# Mutating a minibinder against an HxlR-type protein

The target is an HTH hxlR-type domain-containing protein from Bacteroidota.

Target sequence: MKSTTPENTKEKTDCAVTFCMAQIGGKWKPIILFRISKGTNRFTGLLKEISGINRQMLSKQLKELEKSGILERKLFPEIPPRVEYSLTPFGKSLLSVIQSMNRWGIKHQTKKKTKSAQSTNQLPLFD

Starting minibinder: GLRELKKELRRLADEFAEANPGGLFVDDTYYIGTNVADDEDPSMEAINVAELMFEYAAERNMPKAEEALEVVRKIKEAAQ

The predicted pose of the binder on its target:
């Protein structure tokens, strides 16, 4: 079965989720990919749609996604020049994963609406 | 050196984005500038795109644009 027994180089391939996390792990990358898959392909659009991210973090995340081969950037030399992002074939292969995360989130986030309904009996001054 | 020029470009890209009203062009220009600044070995294509963006901004007297353009051009010369 196993050819060699490397001493310290642990090619742990038991859990391919590790490889997936190397591609899209972190707070922001799945969210960015979801928004791009829905048509938001401009830096400004992503910055506006993703609550809590700032320019520096968004730039870092996009560069990492480009370096991983998931996104590509295209310059359109019109006036003024503009830049768009698109998914590579490798990036598109991740969409089913991102969509599953979204479906799970939709299914389970409704518990937070119960808190909102309960608050109608309380003064909104708490919030 | 080139590393110092890249640090300067990163600072100028940050300042450009802070000094100018947010919008499509400013945000694109910020990203393009930081792409060159943060890449260990930026391609000539990436450098040329950054030059184009900052040239456009400098021609319109946008704050920090001319300084950033000058640094991009020095990076371009060093990379050739």
């Amino acid at each position: 079965m196993k050819s060699t027994t490397p001493e310290n180089t642990k090619e742990k391939t038991d859990c391919a989720v590790t490889f997936c996390m190397a591609q899209i792990g972190g707070k922001w990358k799945p969210i960015i990919l979801f928004r791009i898959s829905k048509g938001t392909n401009r830096f400004t659009g992503l910055l506006k749609e993703i609550s809590g991210i700032n320019r520096q973090m968004l730039s870092k995340q996009l560069k990492e996604l480009e370096k991983s081969g998931i996104l590509e950037r295209k310059l359109f030399p019109e006036i003024p020049p503009r830049v768009e992002y698109s998914l590579t074939p490798f990036g598109k292969s991740l969409l089913s994963v991102i969509q599953s995360m979204n479906r799970w989130g939709i299914k389970h986030q409704t518990k937070k609406k119960t808190k909102s309904a309960q608050s109608t009996n309380q003064l909104p001054l708490f919030d | 050196g080139l590393r110092e020029l890249k640090k300067e470009l990163r600072r100028l890209a940050d300042e450009f984005a802070e000094a100018n009203p947010g919008g499509l062009f400013v945000d694109d220009t910020y990203y393009i500038g930081t792409n060159v600044a943060d890449d260990e070995d930026p391609s000539m294509e990436a450098i040329n795109v950054a030059e184009l963006m900052f040239e456009y901004a400098a021609e319109r007297n946008m704050p920090k644009a001319e300084e950033a353009l000058e640094v991009v051009r020095k990076i371009k010369e060093a990379a050739q």

Every structure and outcome we will see is a prediction, and none comes from a binding measurement.

## V49F

We begin in the binder's third helix, where Val49, which touches the target's Leu75, becomes phenylalanine. The mutant ranks far higher and becomes our working design.

The ring keeps Leu75 and reaches target residues Phe76, Pro77, Pro81 and Arg82, probably filling space that valine leaves empty. Elsewhere, the binder's Asn35 gains a hydrogen bond to the target's Arg73, while its Tyr31 and Ile32 lose their packing against that arginine.

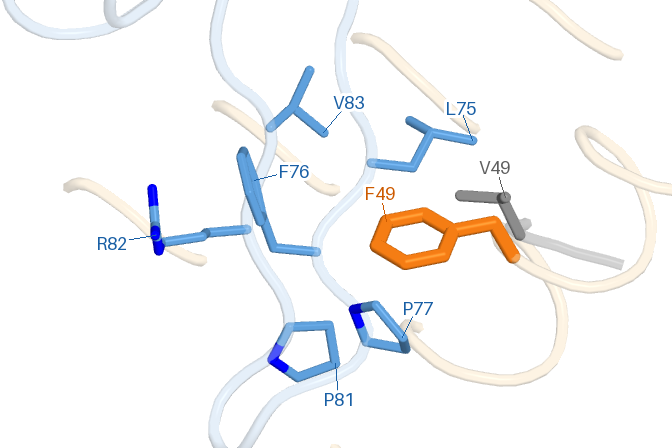
V49F, with the old side chain in gray, the new one in orange and target residues, including Leu75, Phe76, Pro77 and Pro81, in blue. In every panel, a dashed line is a polar contact in that particular model; the description keeps to bonds found in a majority of the models.

## F49M

Now we exchange that ring, with its contacts from Leu75 to Arg82 on the target, for flexible methionine. By the model, this mutant is far less likely to bind. Met49 holds only Leu75, suggesting that in this design it fails to settle across the wider patch. Phe49 stays.

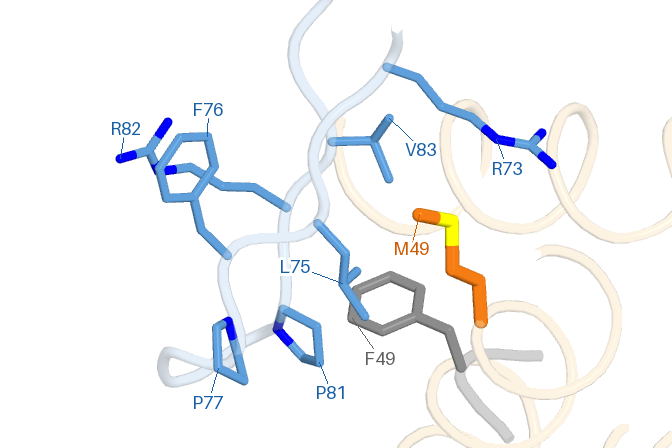
F49M beside target residues Leu75, Phe76, Pro77 and Pro81.

## F25Y

Phe25, in the binder's second helix, lies against the target's Pro80 and Pro81. Tyrosine adds a hydroxyl to its ring. The result ranks far lower, so we keep phenylalanine.

Both prolines remain in contact, although the binder's Asp28 loses the target's Arg82, and its Asn35 loses the hydrogen bond to Arg73. The hydroxyl may be awkward to accommodate, but the local contacts do not explain so large a drop.

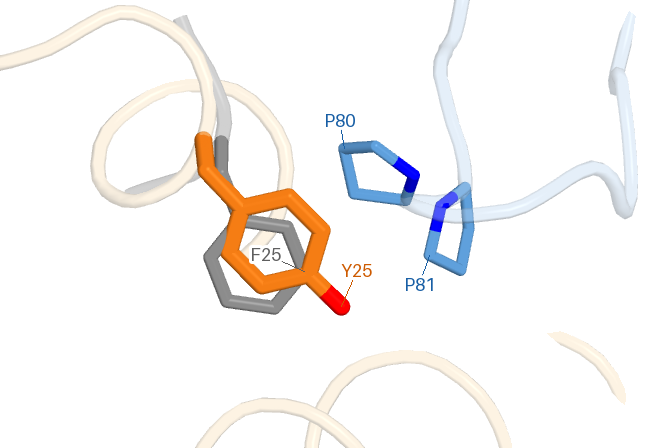
F25Y with the target's Pro80 and Pro81.

## D27T

On the same helix, Asp27 touches target residues Phe43 and Thr44, hydrogen bonds to Thr44 and forms a salt bridge with Arg55. What happens with threonine? The mutant ranks far lower, and Asp27 remains.

Thr27 retains Phe43 and the hydrogen bond, but a neutral side chain cannot make the salt bridge. That loss, along with reduced packing against Thr44, is the likely cost.

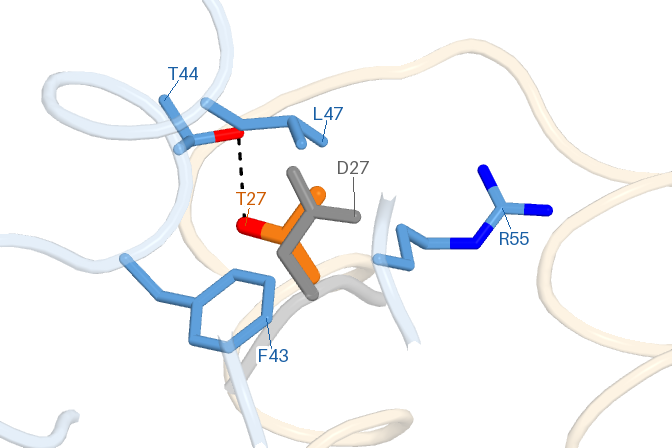
D27T among target residues Phe43, Thr44, Leu47 and Arg55.

## M53D

Back in the third helix, Met53 rests on the target's Pro81, and we substitute aspartate. Binding becomes far less likely, by the model, and the mutant cannot be placed reliably on the target. Presumably a short, charged side chain suits this nonpolar contact poorly. We keep Met53.

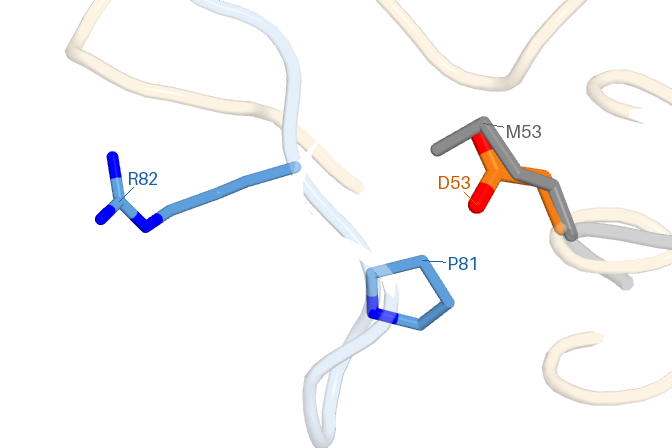
M53D laid onto the earlier design's pose, near target residues Pro81 and Arg82.

## D39W

Asp39 sits in a binder loop and only grazes the target's Lys63. This mutation puts tryptophan there. It ranks far lower and is set aside.

No dependable bound arrangement emerges, so contacts cannot tell us why. The loop may need aspartate's charge or shape, or lack room for a bulky ring.

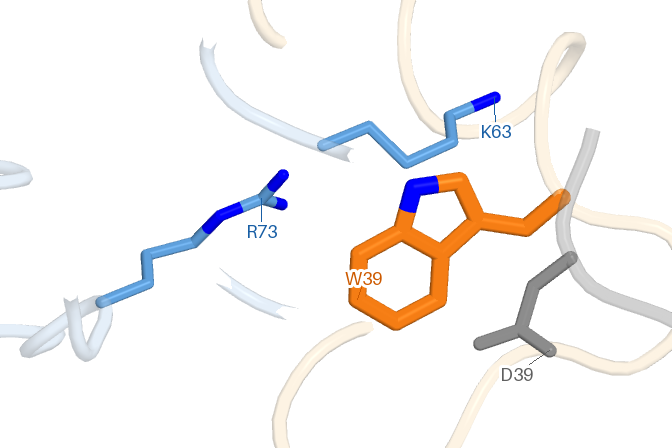
D39W with target residues Lys63 and Arg73.

## N35V

Next, valine replaces Asn35, the second-helix residue that hydrogen bonds to the target's Arg73. This mutant ranks higher and takes over as the working design.

Val35 nestles against the target's Lys63 and Arg73, whose long side chains offer hydrocarbon surface below their charged tips. Lys63 also gains contact with the binder's Tyr31 and trades a backbone hydrogen bond for a salt bridge with its Asp38, though the binder's positively charged Arg10 now lies close. Together, the gains seem to outweigh the lost hydrogen bonds.

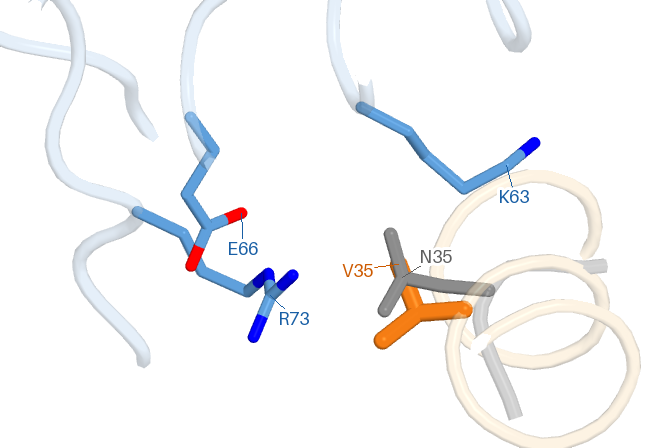
N35V beside the target's Lys63, Glu66 and Arg73.

## D14K

In the binder's first helix, Asp14 just brushes the target's Gln56. Lysine reverses its charge. The ranking hardly moves, and we retain Asp14. Lys14 finds no lasting partner on the target, which suggests that charge matters little at this fringe.

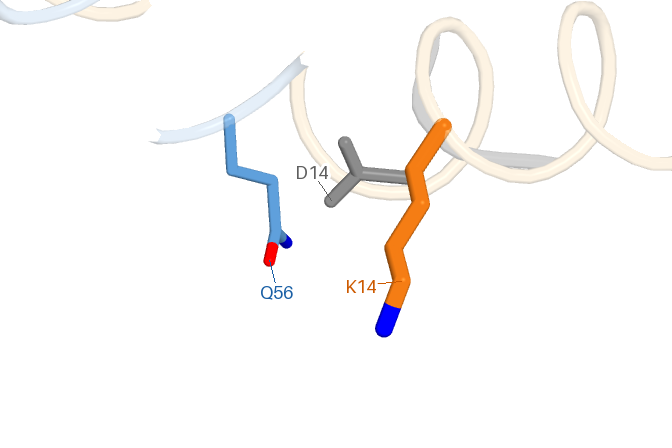
D14K near the target's Gln56.

## I32M

Ile32, in the second helix, now makes only glancing contact with the target's Arg73 and Leu75. We change it to methionine. By the model, the mutant is more likely to bind, and we carry it forward.

Met32 lies against target residues Arg73, Leu75 and Val83, and the binder's Tyr31 regains Arg73. The longer, unbranched chain probably spans a gap that isoleucine leaves.

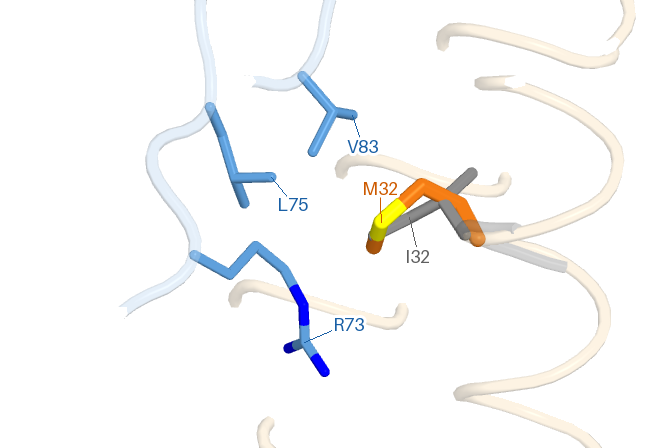
I32M with target residues Arg73, Leu75 and Val83.

## F49M alongside Met32 and Val35

We return to methionine at binder position 49, where phenylalanine currently touches the target's Leu75, Phe76, Pro77, Pro81, Arg82 and Val83. This time the mutant ranks about level with the working design, which keeps Phe49.

Met49 now covers the whole patch except Val83, while the binder's Phe25 loses the target's Pro80. Perhaps Met32 and Val35 steady the interface enough for a flexible chain to settle, though we cannot separate their roles.

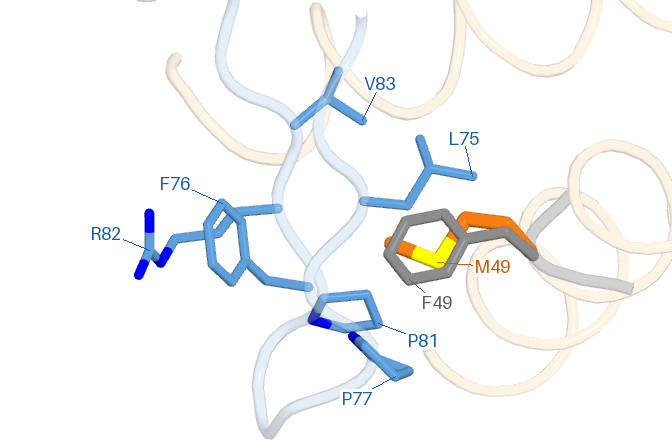
F49M among target residues Leu75, Phe76, Pro77, Pro81, Arg82 and Val83.

## F49W

On that same target patch, suppose Phe49 becomes tryptophan. The mutant ranks far lower, leaving phenylalanine in place.

Trp49 loses the target's Arg82 and Val83, and other contacts shift: the binder's Tyr31 gives up packing against Arg73 and hydrogen bonds to Glu66, while its Leu52 loses Pro77. The larger ring appears to disturb how both helices sit.

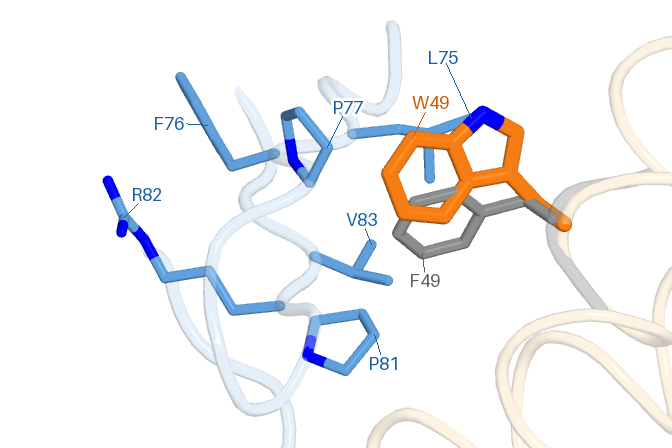
F49W beside target residues Leu75, Phe76, Pro77 and Pro81.

## L52M

One helical turn along, the binder's Leu52 touches the target's Pro77 and Pro81. With methionine there, the design is about as likely to bind, by the model. Met52 meets the same prolines, so either nonpolar chain seems adequate. Leu52 stays.

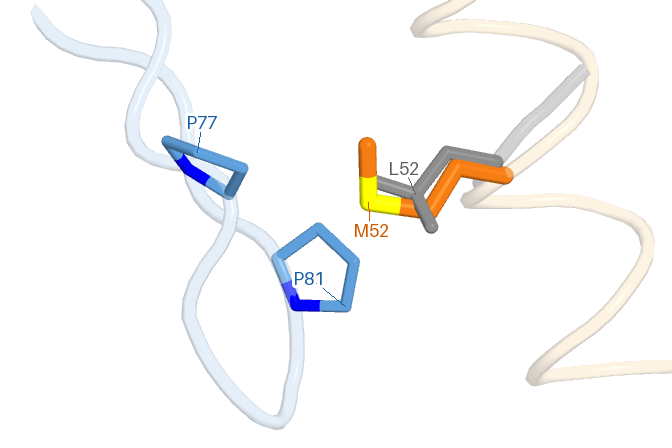
L52M with the target's Pro77 and Pro81.

## Y56L

Further along the third helix, Tyr56 leans on the target's Pro80 and Pro81, and we try leucine. This one ranks lower, so we keep tyrosine.

Leu56 reaches only Pro81. The binder's Phe25 also loses Pro80, and its Met32 loses the target's Arg73. A flat aromatic face probably covers the prolines better than leucine can.

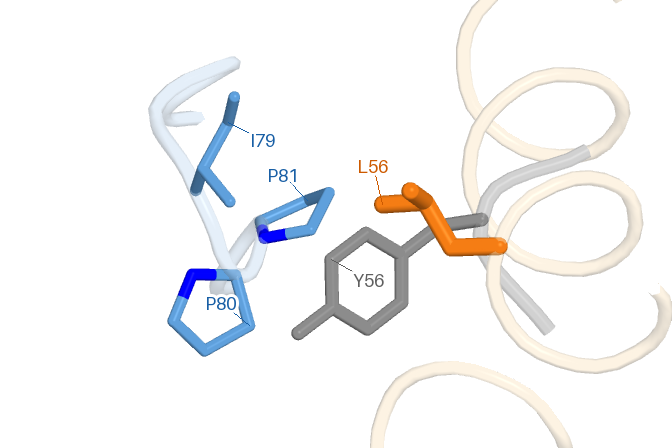
Y56L near target residues Ile79, Pro80 and Pro81.

## A17I

Ala17, in the first helix, contacts the target's Arg55 and here grows into isoleucine. The ranking is essentially unchanged, and Ala17 remains. Ile17 touches that same arginine, so the extra bulk apparently adds little.

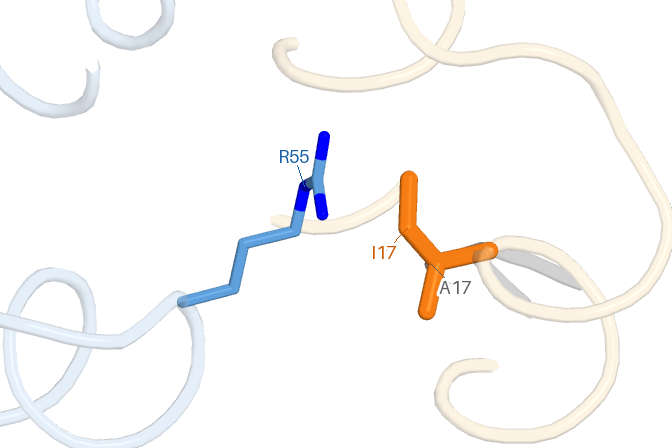
A17I beside the target's Arg55.

## Y30Q

The second helix presents Tyr30 to the target's Phe43 and Arg55. We swap it for glutamine. By the model, the mutant is far less likely to bind, and we leave it behind.

Gln30 scarcely reaches either partner, while the binder's Ala17 and Asp28 lose the target's Arg55 and Arg82, respectively. Tyrosine's ring likely supplies a broad surface that a slim, polar chain cannot.

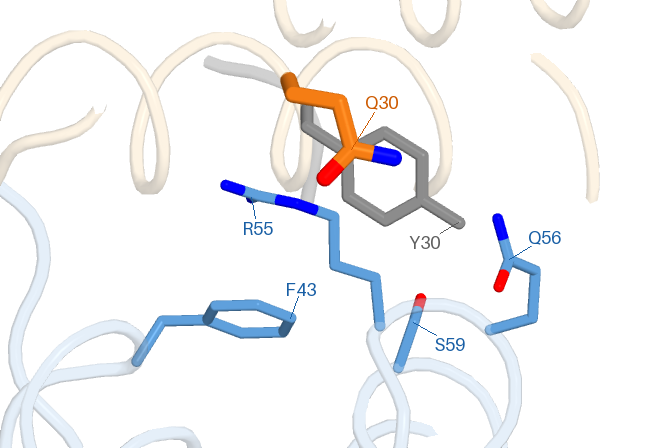
Y30Q with target residues Phe43, Arg55, Gln56 and Ser59.

## E18S

Glu18, in the binder's first helix, has no persistent contact with the target. Changing it to serine gives a mutant that ranks about the same, so Glu18 stays. Ser18 also lacks a steady partner, which may explain the indifference. A backbone hydrogen bond appears between the binder's Thr34 and the target's Lys63, without evident benefit.

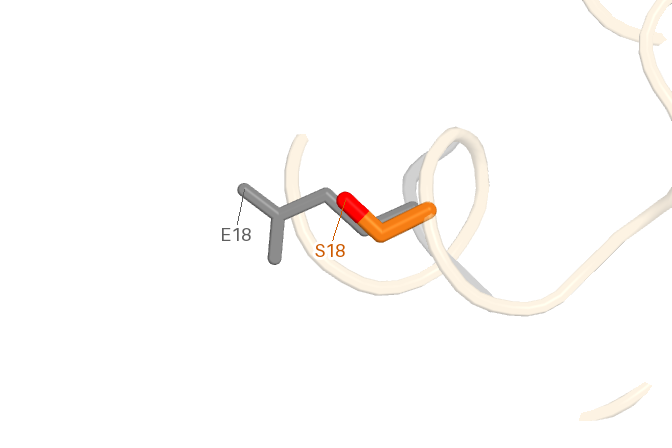
E18S, with no target residue near enough to draw.

## L24Y

Leu24, early in the second helix, touches the target's Arg42, and we replace it with tyrosine. The mutant ranks neither clearly higher nor lower, and we keep leucine.

Tyr24 holds Arg42 and adds the target's Thr44, and the binder's Thr34 again gains that backbone hydrogen bond. Added contact, it seems, need not improve the prediction.

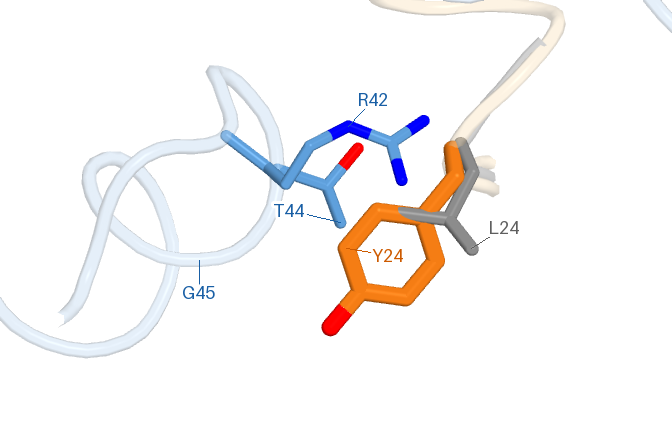
L24Y beside target residues Arg42, Thr44 and Gly45.

## V49F, N35V and I32M together

Our best design combines these mutations and ranks far higher than the start, with a confidently predicted interface.

Final sequence: GLRELKKELRRLADEFAEANPGGLFVDDTYYMGTVVADDEDPSMEAINFAELMFEYAAERNMPKAEEALEVVRKIKEAAQ

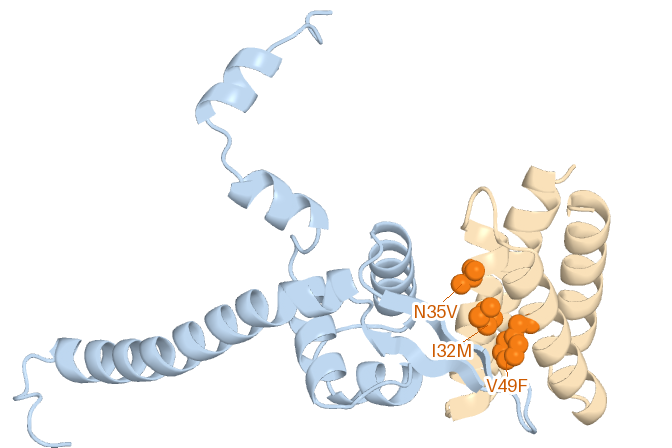
The final complex, with the target in pale blue, the binder in pale orange and the side chains changed by V49F, N35V and I32M as orange spheres.

So what does this target want? The predictions favor nonpolar cover for its Leu75 and the proline-rich loop that follows. Phenylalanine is the most dependable choice tried at binder position 49, with methionine matching it only in the later design. Around it, they favor Phe25, Met53, Tyr56 and either leucine or methionine at 52.

Along the binder's second helix, they favor acidic Asp27 and aromatic Tyr30 facing the target's Phe43 and Arg55, with nonpolar Met32 and Val35 beside its Arg73. Binder residues Asp28, Tyr31, Thr34 and Asp38 add modelled salt bridges and hydrogen bonds, though no mutant tests them. Positions 14, 17, 18 and 24 tolerate the mutations tried.

The predictions argue against valine or tryptophan at binder position 49, tyrosine at 25, aspartate at 53 and tryptophan in the loop at 39, and against giving up the charge at 27 or the rings at 30 and 56.